# A nanobody against a molybdopterin synthase sulfur carrier

The target is the sulfur carrier subunit of molybdopterin synthase from Geobacteraceae, or possibly one domain of it. Its site spans a strand, the end of a helix and neighboring loops, mixing hydrophobic side chains with polar and charged ones.

Target sequence: MQIKVKLYASLRRQKFDEADWEITPDQKIASIVEQLGLARQDVGTVLVNGLHAGWDETVADGDVVSLLPRMGGG

The binder is a 120-residue nanobody with this starting sequence: EVQLVESGGGLVKPGGSLRLSCAASGFTFSTYYMAWFRQAPGKEREFVSAITSGGFPAYADSVKGRFTISRDNAKNSLYLQMNSLRAEDTAVYYCAASGVDSSGSLQNYWGQGTLVTVSS

Numbering runs sequentially along each chain and follows no antibody scheme. All structures and binding changes here are computed predictions, not laboratory observations. Each mutant is made from, and compared with, the incumbent: the best design so far.

## CDR1 and CDR2 at the strand and helix

Problem: Can the mutant with tyrosine 33 changed to valine, in CDR1, out-bind the incumbent?

Solution: No, it is predicted to fall far short. Tyr33 rests against the target's Lys15, Phe16, Trp21 and Leu36, while the mutant has no reliable bound structure. Valine is hydrophobic but probably too short to span this patch.

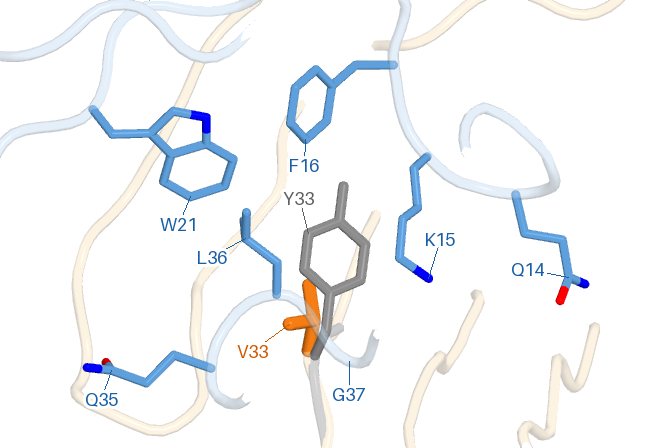
Tyrosine 33 to valine, overlaid on the incumbent's pose, with the old side chain gray, the new one orange and target residues, including Lys15, Trp21 and Leu36, blue. Only one of the repeated predictions is pictured each time, with dashes for its possible hydrogen bonds; a bond that most other predictions lack is treated as absent in the text.

Problem: Is changing alanine 58 to tryptophan, in CDR2, likely to harm binding?

Solution: Yes, the predicted harm is large. Ala58 sets its methyl group against the target's Trp21. The mutant cannot be placed with confidence, which suggests that a double ring has no room here.

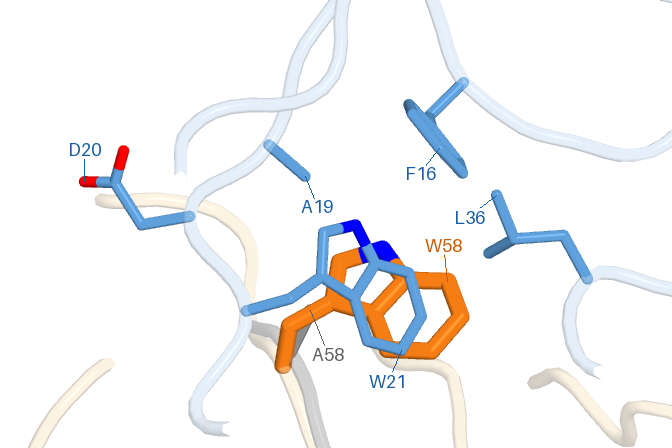
Alanine 58 to tryptophan, overlaid on the incumbent's pose beside target Phe16, Asp20 and Trp21.

Problem: Does changing serine 53 to aspartate, in CDR2, weaken or strengthen binding?

Solution: It greatly weakens predicted binding. Ser53 shares a backbone-to-backbone hydrogen bond with the target's Gln35, and no dependable complex emerges with aspartate. The new negative charge may be repelled by the target's nearby Glu34, or may unsettle the loop.

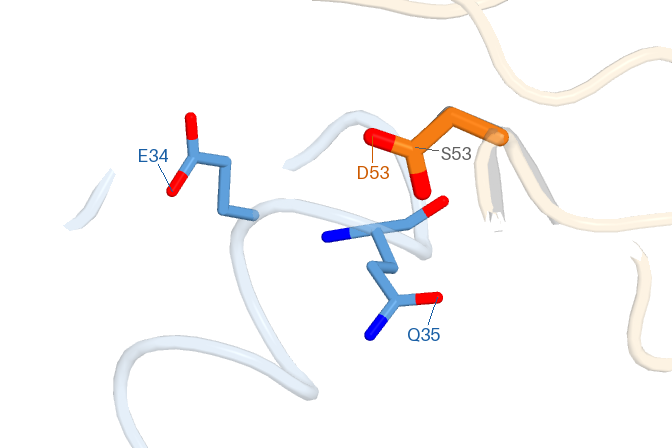
Serine 53 to aspartate, overlaid on the incumbent's pose beside target Glu34 and Gln35.

## The base of CDR3

Problem: True or false: the mutant with alanine 97 changed to histidine binds less tightly than the incumbent.

Solution: True, it is predicted to bind far less tightly. Ala97 only grazes the target's Gln14, and the mutant's placement is uncertain. So faint a contact does not explain the loss, though a bulky ring could distort the base of CDR3.

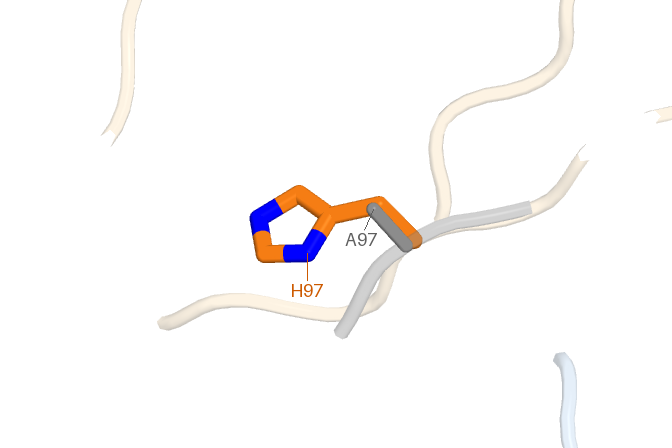
Alanine 97 to histidine, overlaid on the incumbent's pose, with no target residue close enough to draw.

## Along CDR2

Problem: How would binding shift on changing threonine 52 to valine?

Solution: It would be expected to weaken sharply. Thr52 touches the target's Trp21 and Gln35 and hydrogen-bonds to the latter, whereas the mutant finds no convincing fit. Valine has nearly the same shape but no hydroxyl, so that hydrogen bond probably matters.

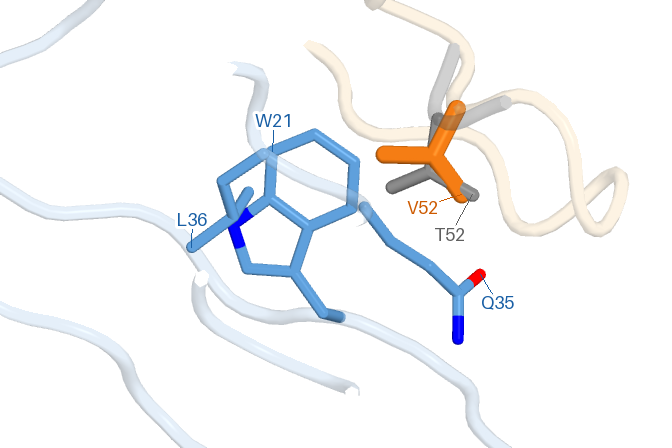
Threonine 52 to valine, overlaid on the incumbent's pose beside target Trp21, Gln35 and Leu36.

Problem: Can the mutant with alanine 58 changed to isoleucine out-bind the incumbent?

Solution: No, its computed binding falls far short. Alanine's contact with the target's Trp21 gives way to an unresolved binding mode. Isoleucine is smaller than tryptophan, yet its branched side chain apparently also overfills the space.

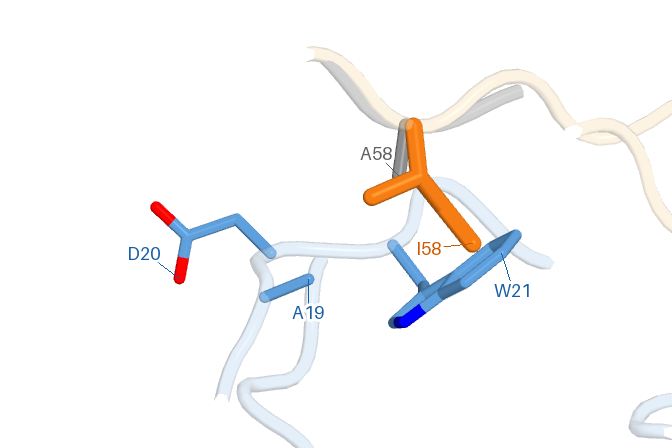
Alanine 58 to isoleucine, overlaid on the incumbent's pose beside target Ala19, Asp20 and Trp21.

Problem: Is changing proline 57 to threonine likely to harm binding?

Solution: No, it is predicted to help, and this mutant becomes the incumbent. Pro57 merely brushes the target's Asp20, Trp21 and Glu22, while Thr57 forms a backbone-to-backbone hydrogen bond with Glu22. Proline lacks a backbone amide hydrogen, so replacing it plausibly lets CDR2 pair with the target's strand. Next door, the binder's Phe56 trades contact with Glu22 for contact with Trp21.

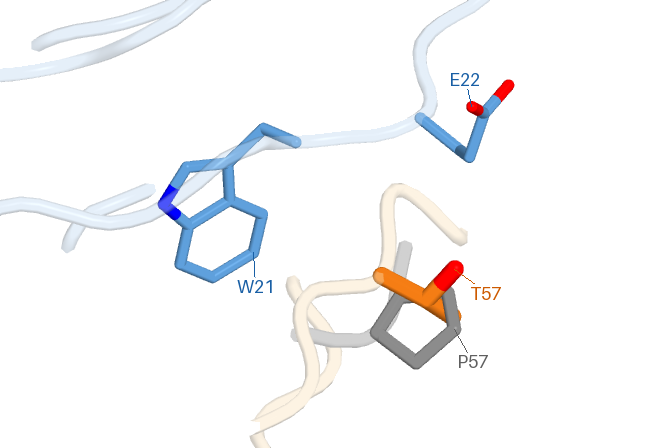
Proline 57 to threonine, beside target Trp21 and Glu22.

Problem: Does changing glycine 54 to serine weaken or strengthen binding?

Solution: It weakens modelled binding severely. The Gly54 backbone hydrogen-bonds to the target's Gln35, but the mutant yields no trustworthy complex. Glycine adopts backbone angles that other residues resist, and this turn may need them to reach the helix.

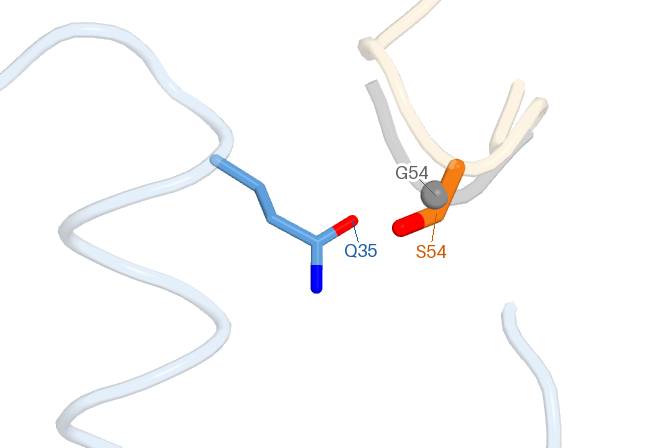
Glycine 54 to serine, beside target Gln35.

Problem: True or false: with Thr57 now in the binder, changing alanine 58 to isoleucine gives looser binding than the incumbent's.

Solution: True, predicted binding is much looser. Ala58 still lies against the target's Trp21, and isoleucine again leaves the binder without a clear placement. The neighboring replacement seems to have opened no extra room.

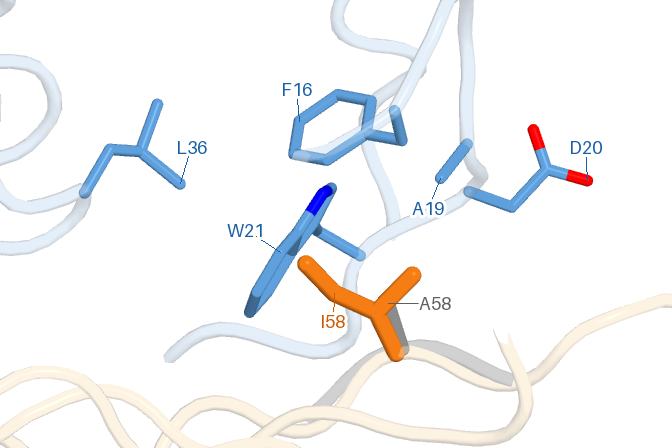
Alanine 58 to isoleucine, overlaid on the incumbent's pose beside target Phe16, Asp20 and Trp21.

Problem: How would binding shift on changing threonine 57 to histidine?

Solution: It would be expected to strengthen, and His57 is carried forward. Histidine keeps threonine's backbone hydrogen bond with the target's Glu22 and also packs against that residue. The broader, polar ring probably suits a glutamate neighbor, adding contact without disturbing the backbone pairing.

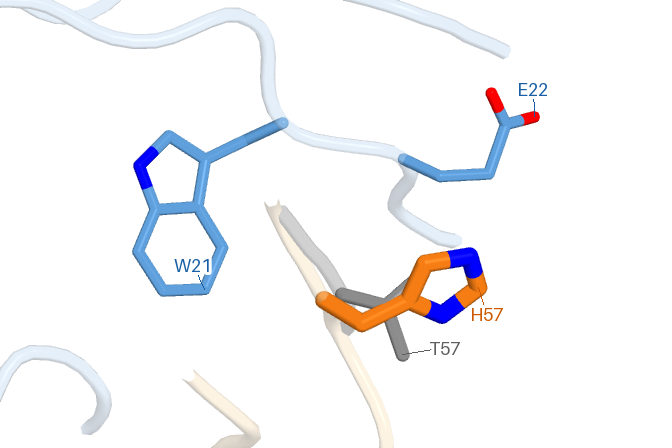
Threonine 57 to histidine, beside target Trp21 and Glu22.

Problem: Can the mutant with serine 53 changed to glutamate out-bind the incumbent?

Solution: No, it is predicted to trail far behind. In this incumbent Ser53 only skims the target's Gln35, so lost contact hardly explains why the mutant has no settled fit. Both acidic replacements fare badly, consistent with repulsion from the target's Glu34, although their greater size could also be responsible.

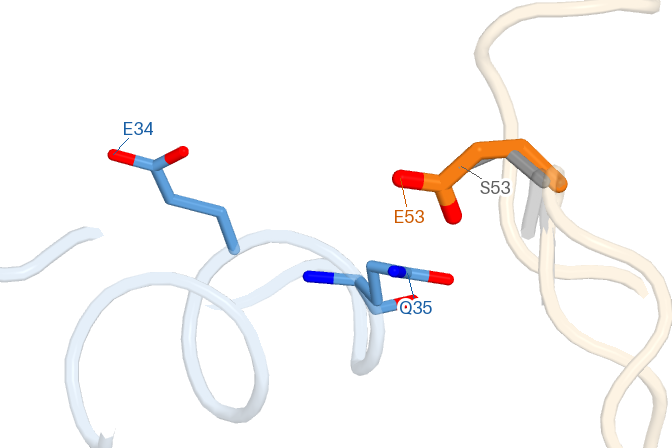
Serine 53 to glutamate, overlaid on the incumbent's pose beside target Glu34 and Gln35.

Problem: Is changing threonine 52 to asparagine likely to harm binding?

Solution: Yes, the computed loss is large. Thr52 contacts the target's Trp21 and hydrogen-bonds to Gln35, while asparagine gives no reliable arrangement. Its amide can form hydrogen bonds, but with a different reach and geometry. Together with valine, it suggests that the position needs both threonine's shape and its hydroxyl.

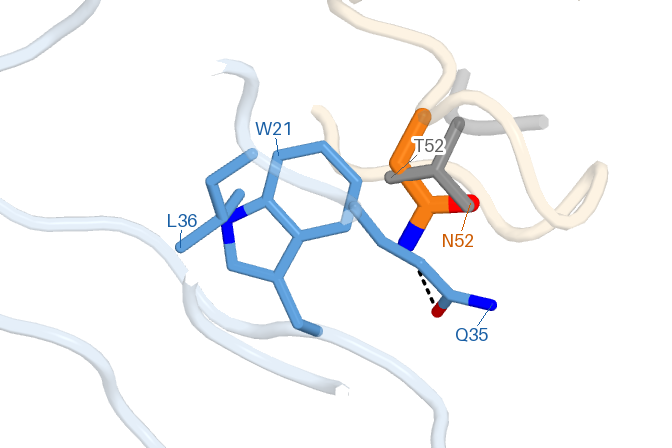
Threonine 52 to asparagine, beside target Trp21, Gln35 and Leu36.

Problem: Does changing phenylalanine 56 to valine weaken or strengthen binding?

Solution: It weakens predicted binding by a wide margin. Phe56 lies across the target's Trp21, Ile23, Thr24, Gln27 and Gln35, linking strand, loop and helix. The mutant cannot be positioned with any certainty, and valine is probably too small to cover that surface.

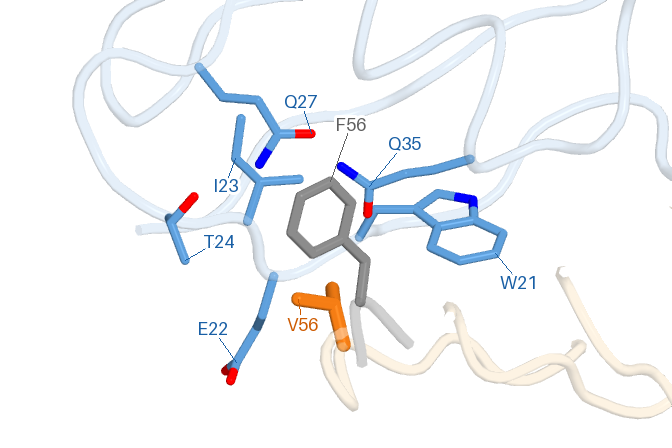
Phenylalanine 56 to valine, beside target Trp21, Ile23, Thr24, Gln27 and Gln35.

## Where the CDRs meet the target's loops

Problem: True or false: the mutant with tyrosine 33 changed to serine, in CDR1, binds less tightly than the incumbent.

Solution: True, its modelled binding is far weaker. Tyr33 now presses against the target's Lys15, Trp21 and Leu36, and serine produces no credible complex. Neither a small polar residue nor the small hydrophobic valine substitutes, which points to the large aromatic ring as the useful feature.

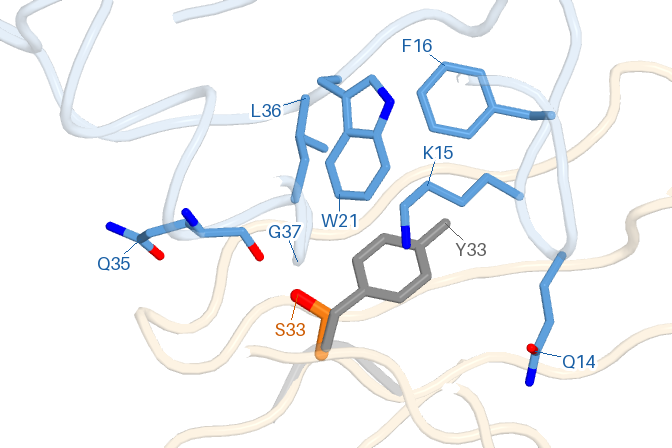
Tyrosine 33 to serine, overlaid on the incumbent's pose beside target Lys15, Trp21 and Leu36.

Problem: How would binding shift on changing asparagine 108 to leucine, in CDR3?

Solution: It would be expected to strengthen, and this mutant takes over as incumbent. Asn108 contacts the target's Gln14, whereas Leu108 reaches both Gln14 and Arg13. These target residues have polar tips but hydrocarbon stems, which leucine may cover better than asparagine does.

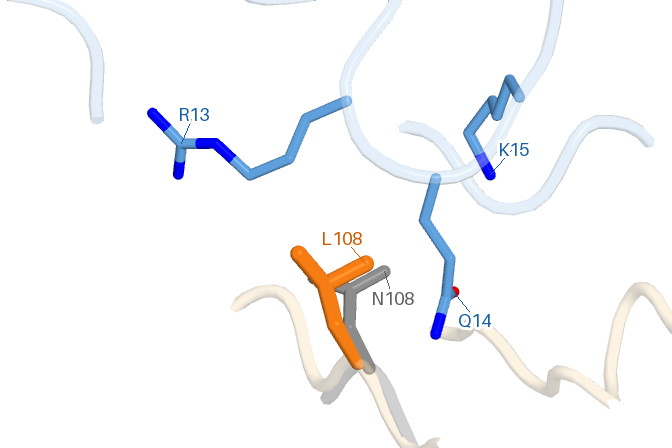
Asparagine 108 to leucine, beside target Arg13, Gln14 and Lys15.

Problem: Can the mutant with phenylalanine 56 changed to leucine, in CDR2, out-bind the incumbent?

Solution: No, it is predicted to fall short, so Phe56 stays. Leucine retains the contacts with the target's Trp21, Ile23, Gln27 and Gln35 but loses Thr24. The setback is milder than valine's, suggesting that a longer hydrophobic side chain does part of the flat ring's job.

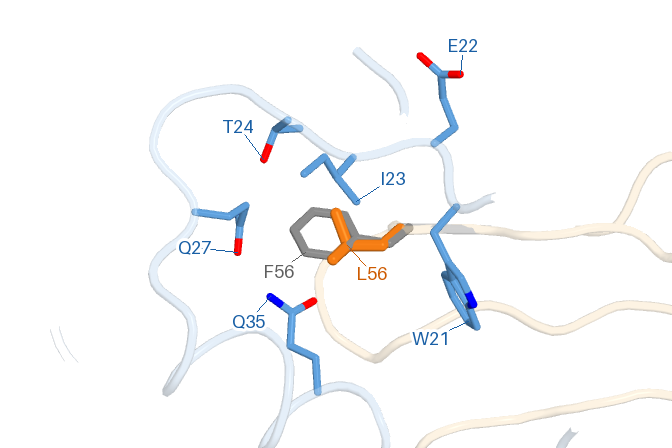
Phenylalanine 56 to leucine, beside target Trp21, Ile23, Thr24, Gln27 and Gln35.

## The interface as a whole

The best design in the series carries proline 57 to histidine and asparagine 108 to leucine, and is predicted to bind far better than the start, with a confidently modelled interface.

Its sequence: EVQLVESGGGLVKPGGSLRLSCAASGFTFSTYYMAWFRQAPGKEREFVSAITSGGFHAYADSVKGRFTISRDNAKNSLYLQMNSLRAEDTAVYYCAASGVDSSGSLQLYWGQGTLVTVSS

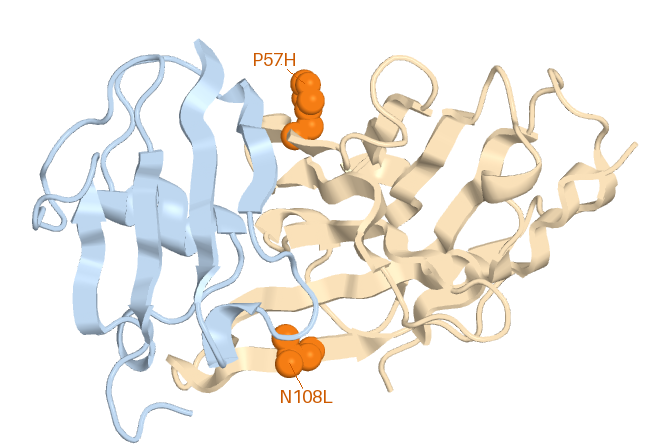
The whole final complex, with the target pale blue, the binder pale orange and the replaced side chains, His57 and Leu108, as orange spheres.

The predictions favor a binder that surrounds the target's Trp21, with large aromatic side chains at positions 33 and 56 and a small alanine at 58. Toward the target's Gln35, they favor threonine at 52 and glycine at 54, both making hydrogen bonds, with serine between them. Position 57 does best with a backbone able to bond to the target's Glu22 and a side chain, histidine here, that also packs against it. At 108, leucine is preferred to asparagine against the target's Arg13 and Gln14.

The binder's framework adds modelled contacts that no mutant tests: Phe37 and Trp110 meet the target's Gln14, Phe47 meets its Phe16, and Lys64 forms a salt bridge with its Asp20.

The predictions argue against shrinking the binder's residues 33 and 56, adding bulk at 54, 58 or 97, placing an acidic residue at 53, exchanging Thr52 for valine or asparagine, or keeping proline at 57.